The target is the bacterial chemotaxis protein CheW, which couples chemoreceptors to the kinase CheA. The site is a stretch of exposed strand edges and the surface between them, where hydrophobic side chains lie among charged ones.

Target sequence: MVDSRVSEDKAMRVVEDGQLIATFFFGPHMFGLPVEEVIEINKDLEVTPVPLAPPYVAGIINLRGQILTAINLAKRVGLKYELKEEANYHNVICGTRDEPVSLQVERIGDVINVPAHLIEPPPADIDGLDVKYVKNVSKLPDRLLVILNGDLVRASH

Starting binder, a 74-residue minibinder: QRLLSEAVIEVGKERVREMYLKEYGISPDAEVEFEIIVSNRSLTFVLKDEDGNAFLHQFDPEEIEELKREAAQQ

Predicted starting complex, target first:
Amino acid sequence: MVDSRVSEDKAMRVVEDGQLIATFFFGPHMFGLPVEEVIEINKDLEVTPVPLAPPYVAGIINLRGQILTAINLAKRVGLKYELKEEANYHNVICGTRDEPVSLQVERIGDVINVPAHLIEPPPADIDGLDVKYVKNVSKLPDRLLVILNGDLVRASH
Amino acid sequence: QRLLSEAVIEVGKERVREMYLKEYGISPDAEVEFEIIVSNRSLTFVLKDEDGNAFLHQFDPEEIEELKREAAQQ
């Protein structure tokens, strides 16, 4: 077994020009937000349902005394994906510290650097997704990265 | 800014650790890991705790200059 201690030298990376993206997934579908829009990631936060809220609102969460809206991200962006048991969502806390929102996602990925030349405008259509929520896409070697428009995803309707 | 000194990195870690402890009430004895990403325009820290939670903070160029000034005073 590899030693569980990680030296600080091995944990530091120097990257080329590009955009740092915090990534997350629903099954094989890869999404991301610019790292500067992500505050923290939390597991297993209790969500209190809100009656009569829009379907994409999972409810509210209490994060250390601060009340946040929890958004079912798949529903928000129109993703046609059947989730397994919802009890184990991860929470991507994003926005500003004054107005944070939780996005519920299935799995957390790595922070990756996307070179500028691989960042493309949203296509006219992406199967099973409402493209108005897409800021950019990037064709990675093994899948498409969909970079979301965080402002639109977080916005109230 | 691609190759920041170790002193600047350590000042940055200290600031991010303080933010995490102050905001989230985590024990100062808790084991945390840093992932550090350096680019031309940013210095990004990902602080991970034992439970798999993560705290992210990115310093922009102006803030990096502040870290440099602080490191030079130590």

All structures here come from modelling, and all effects on binding are predicted from those modelled interfaces rather than measured. At the start, the binder's first strand pairs with target A11, R13 and V15, and its third strand with target I39 and I41. Each mutant is compared with the incumbent, the best design so far.

What does E35Q do in the binder's first strand?

Result: The mutant ranks far worse, and the starting design stays. Binder E35 forms a salt bridge with target R13, whereas neutral glutamine lies against target K10 and V111 and hydrogen-bonds to the V111 backbone. The binder moves, and its I36 trades backbone pairing with target A11 and R13 for K10. The charge pair may help hold the strands in register.

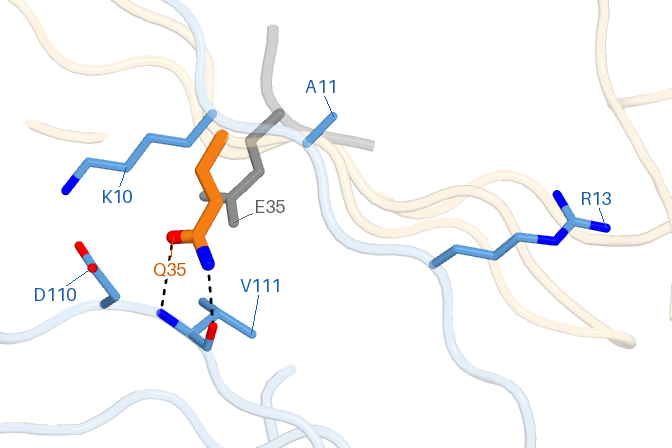
E35Q with target K10, A11, R13, D110 and V111; the old side chain is gray, the new one orange and target residues blue. These views use one predicted model apiece and draw its polar contacts as dashes; the text counts only contacts that most of the models share.

How does R41K fare in the loop after that strand?

Result: It ranks about the same and is not kept. The change preserves the positive charge, and neither side chain holds a steady contact with the target here.

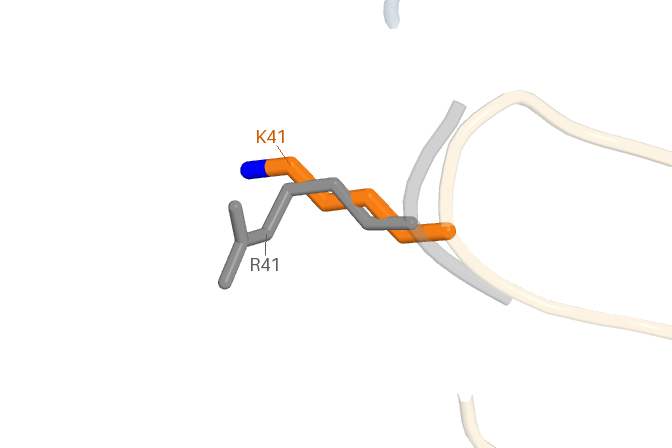
R41K, with no target residue near enough to draw.

What follows from E33D, in the loop before the first strand?

Result: Expected affinity is essentially unchanged, so the incumbent stays. Neither acid engages the target consistently, which probably explains why shortening the side chain matters little.

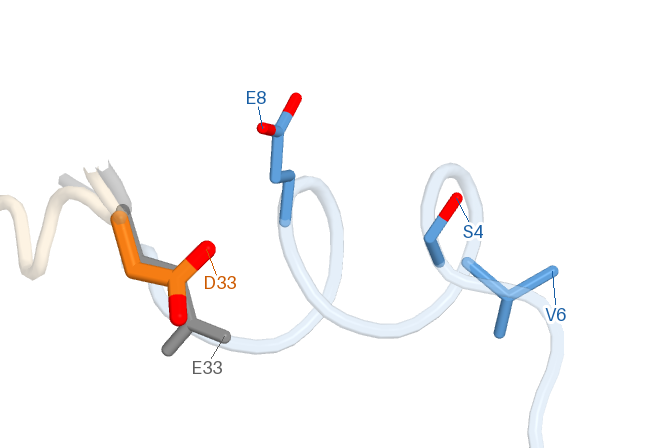
E33D with target S4, V6 and E8.

How does the first strand respond to E35H?

Result: This change is expected to reduce affinity sharply and is discarded. Histidine only grazes target A11, and the salt bridge to target R13 disappears. Like glutamine, it lacks the negative charge that seems to anchor this arrangement.

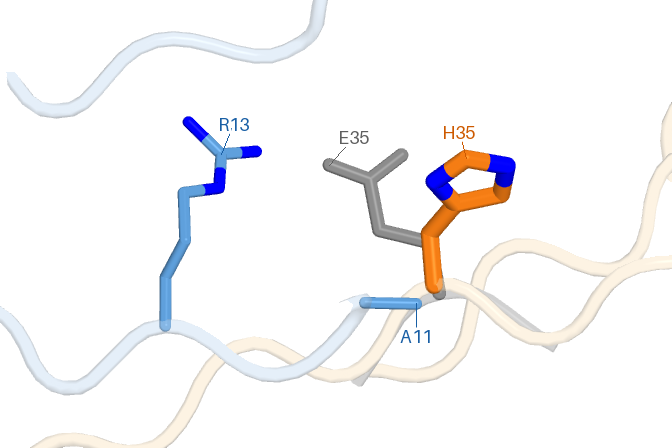
E35H with target A11 and R13.

What happens with Y24R in the binder's first helix?

Result: The mutant ranks better and becomes the incumbent. Tyrosine hydrogen-bonds to target E40 and rests against both E40 and target R64. Arginine still lies along R64 but forms a salt bridge with E40. That attraction apparently outweighs the like charges now close together: binder R24 with target R64, and binder E23 with target E40.

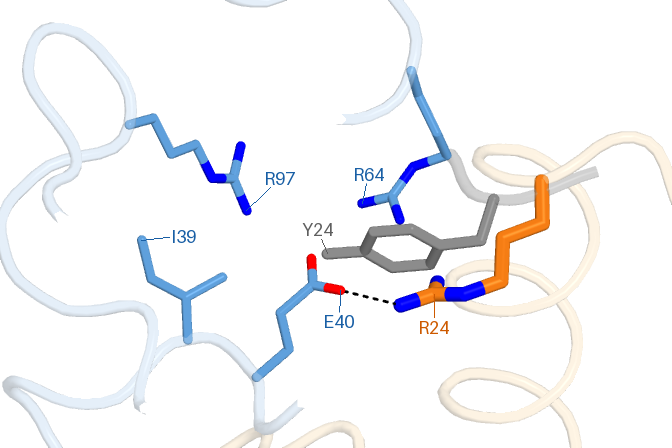
Y24R with target I39, E40, R64 and R97.

What does E35Q do now that Y24R is in place?

Result: Again it ranks far worse and is dropped. Glutamine gives up the salt bridge to target R13, touching target K10 and bonding to the backbone of target V111 instead. Binder I36 loses its pairing with target A11 and R13 and its contact with target M12. The arginine in the helix does not make up for this disruption.

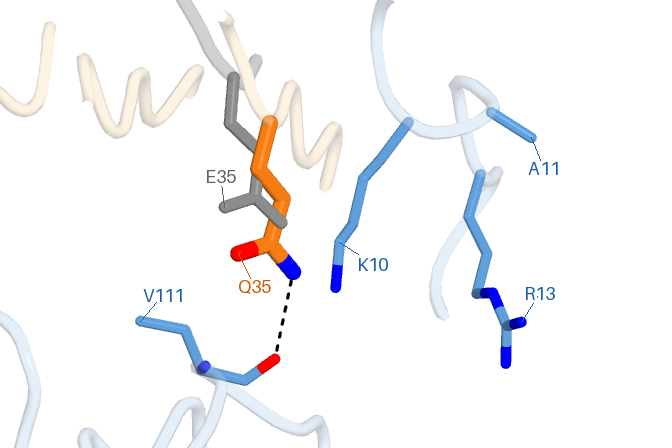
E35Q with target K10, A11, R13 and V111.

What is the effect of L56Q in the binder's third strand?

Result: A large reduction in affinity is expected, so leucine stays. It nestles against target V38 and I41 while its backbone pairs with target I39. Glutamine loses these contacts and lies against target V35. A polar amide is probably a poor match for this hydrophobic patch.

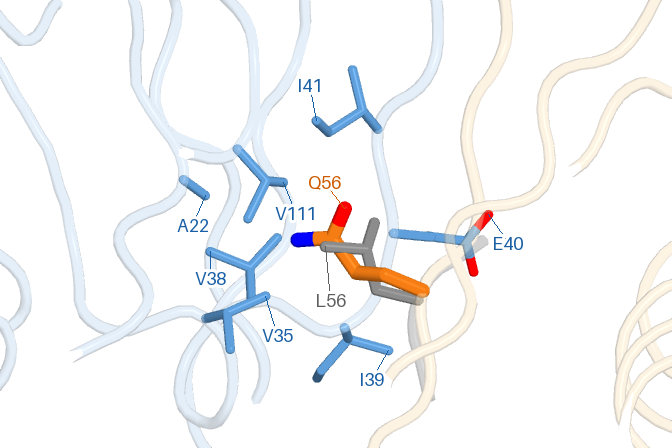
L56Q with target A22, V35, V38, I39, E40, I41 and V111.

Further along that strand, what does Q58V do?

Result: The mutant ranks level with the incumbent and is not adopted. Glutamine only brushes target L20, V35 and E36, while valine sits more firmly against V35 and E36. The closer fit brings no clear predicted gain.

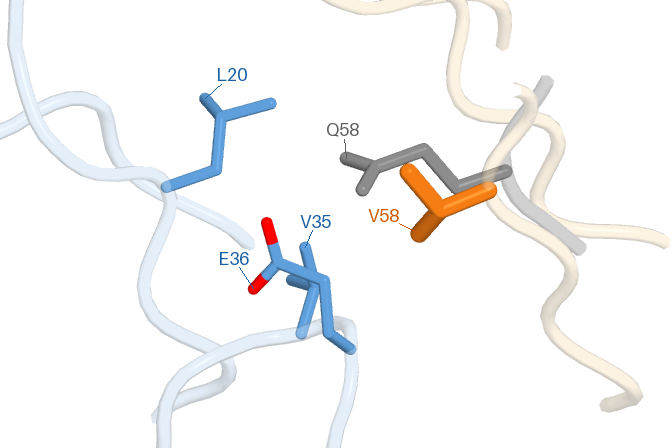
Q58V with target L20, V35 and E36.

How does A54Y, also in the third strand, compare?

Result: It is expected to enhance affinity, and the new incumbent carries Y24R+A54Y. Tyrosine keeps alanine's backbone pairing with target I41 and adds side-chain contact with target I41 and V111. Covering these hydrophobic residues plausibly supplies the gain.

The binder also settles differently. Its I9 moves from target M12 to V14, its K13 meets M12, and its E35 lets go of target R13. That salt bridge is therefore not required in every arrangement.

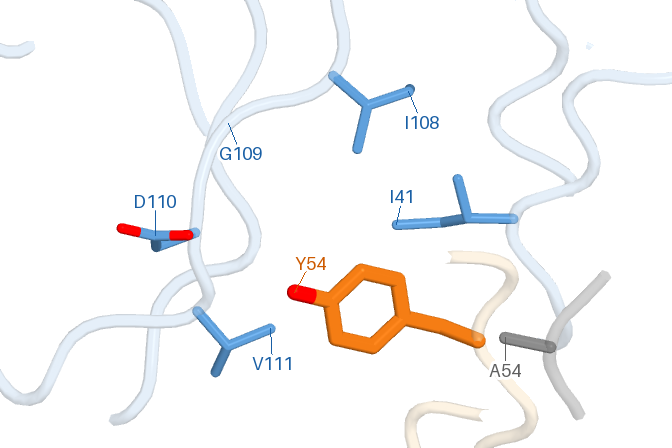
A54Y with target I41, I108, G109, D110 and V111.

What comes of S42R, in the loop between the binder's first and second strands?

Result: The mutant ranks far worse and is set aside. Serine sits against target E36 and hydrogen-bonds to it. Arginine makes a salt bridge with the same residue, but the binder is displaced, losing the contacts of its I9 with target V14, K13 with target M12 and S39 with target L20. The longer side chain may not fit the incumbent's arrangement.

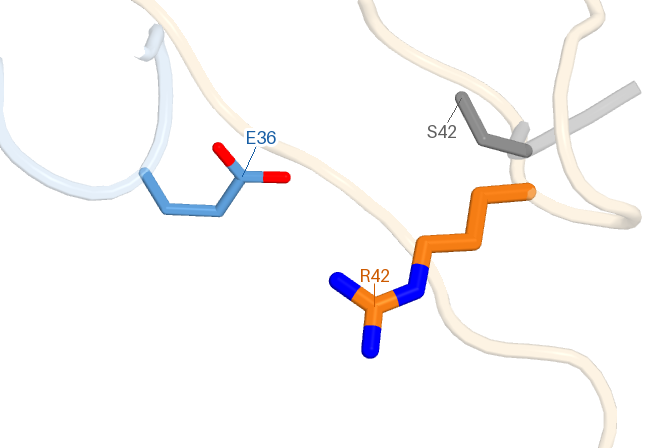
S42R with target E36, the old binder overlaid on the new pose.

What does A30W do in the loop leading to the first strand?

Result: Affinity is expected to fall steeply, and alanine is retained. Neither residue has a lasting target contact, yet the binder repositions and the same contacts with target V14, M12 and L20 disappear. The bulky ring might disturb the binder's own loop, though the contacts do not establish a cause.

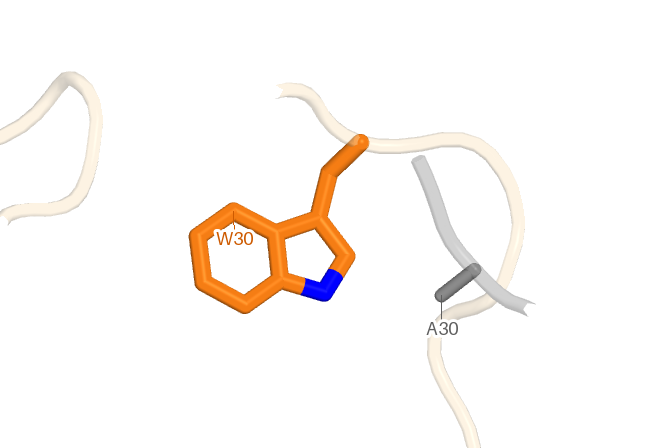
A30W, with the old binder overlaid on the new pose and no target residue near enough to draw.

How does E10R play out in the first helix?

Result: It ranks far below the incumbent, which stays. Binder E10 lies near target D9, so reversing its charge looks attractive on paper. Arginine, however, finds no steady partner. The binder moves, its I9 returning from target V14 to M12 and its S39 leaving target L20.

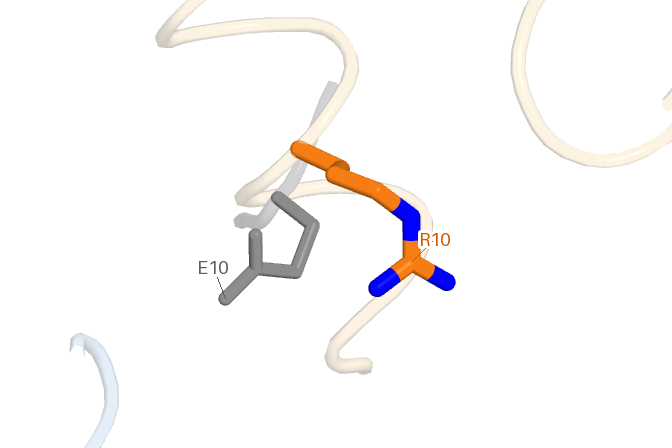
E10R, with the old binder overlaid on the new pose and no target residue near enough to draw.

What about K48L in the binder's second strand?

Result: This mutant is expected to reduce affinity greatly and is not kept. Neither lysine nor leucine holds on to the target. Elsewhere, binder E23 loses a backbone hydrogen bond with target R64, while binder Y54 gains a bond to the backbone of target G109. These contacts do not explain so large a drop.

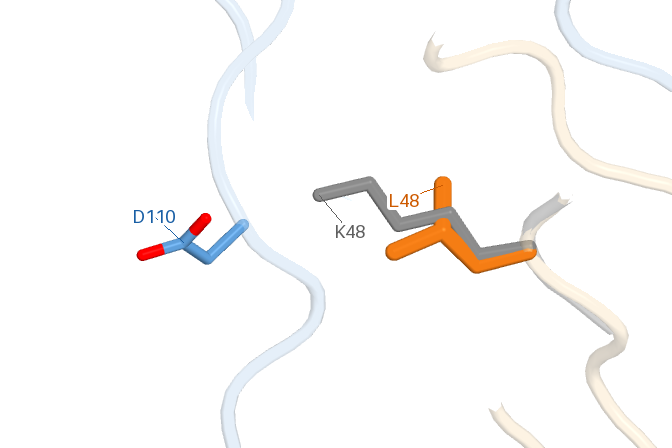
K48L with target D110.

What does S39D do at the end of the first strand?

Result: The mutant ranks far worse, so serine remains. Serine fits against target L20, whereas aspartate only skims target V15 and L20. The binder shifts, and its helix loses the I9 contact with target V14 and the K13 contact with target M12. A charged group is probably unwelcome beside these hydrophobic side chains.

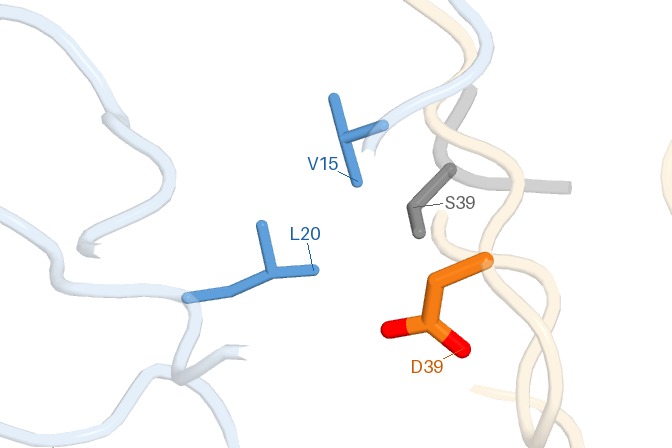
S39D with target V15 and L20, the old binder overlaid on the new pose.

Back in the first helix, how does E10V fare?

Result: It too is expected to reduce affinity sharply, and the incumbent holds. Valine removes the like charge near target D9 but makes no steady contact, and the binder moves much as it does with arginine. Since both replacements fare badly, glutamate may support the helix or its placement in a way the contacts do not reveal.

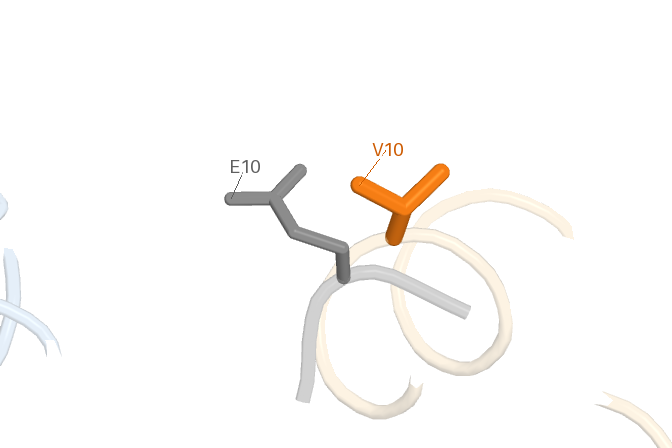
E10V, with the old binder overlaid on the new pose and no target residue near enough to draw.

What is the outcome of E31W, in the loop before the first strand?

Result: The mutant ranks worse and is passed over. Glutamate has no steady target partner, while tryptophan reaches target S4. The binder moves, however, giving up the contacts of its I9, K13 and S39 with target V14, M12 and L20. The new peripheral contact seems not to repay those losses.

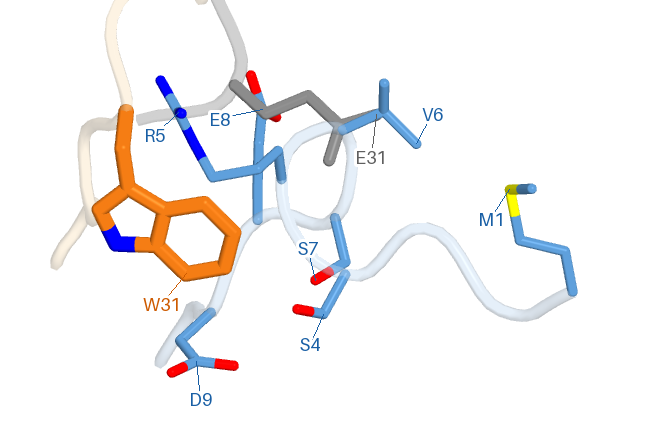
E31W with target M1, S4, R5, V6, S7, E8 and D9.

What does R41Y do in the loop after the first strand?

Result: It ranks about the same, and arginine stays. In this incumbent, binder R41 hydrogen-bonds to target Q19 and the backbone of target G18. Tyrosine lies along target E16, D17 and G18 and bonds to the backbones of G18 and L20, while binder S39 loses its contact with L20. Gains and losses appear to cancel.

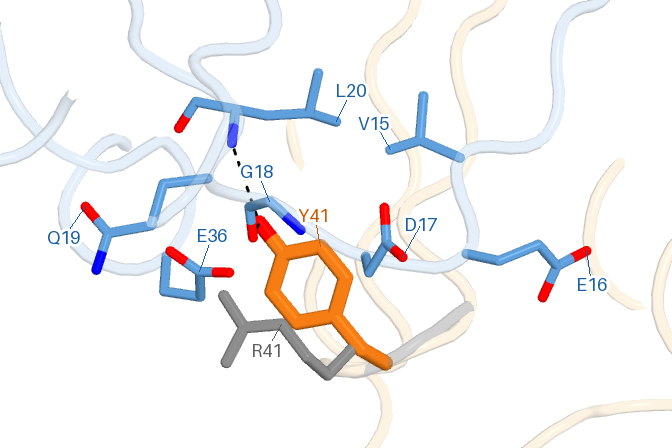
R41Y with target V15, E16, D17, G18, Q19, L20 and E36.

The best design overall carries Y24R+A54Y. It ranks far better than the start, and its interface is predicted with confidence.

Final sequence: QRLLSEAVIEVGKERVREMYLKERGISPDAEVEFEIIVSNRSLTFVLKDEDGNYFLHQFDPEEIEELKREAAQQ

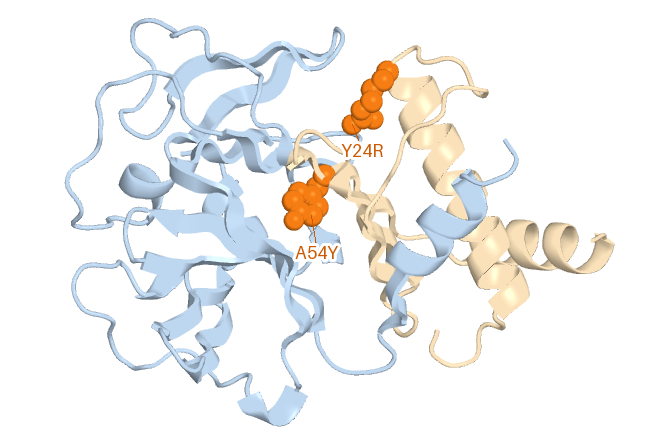
The final complex, with the target pale blue, the binder pale orange and the side chains that differ from the start as orange spheres.

What does this target want from a binder? The predictions favor backbone pairing along both strand edges, supported by hydrophobic side chains. Binder I36 and V38 pair with the target's A11 to V15 stretch and, with binder I37, cover target M12, V14, L20 and V111. On the other edge, the models prefer leucine to glutamine at binder position 56, against target V38, and tyrosine to alanine at 54, over target I41 and V111. They also favor arginine at binder position 24, opposite target E40, and small, uncharged serines at 39 and 42. Binder positions 33, 41 and 58 tolerate the changes tried.

The predictions argue against charge beside target L20, a long side chain at binder position 42, and tryptophan at 30 or 31. They support keeping binder E10 and K48, although neither makes an obviously helpful contact. Binder E35 is also worth keeping, though it is tested only before A54Y releases its salt bridge. That bridge returns in several poorly ranked mutants, so a single attractive contact is best judged by what happens to the whole interface.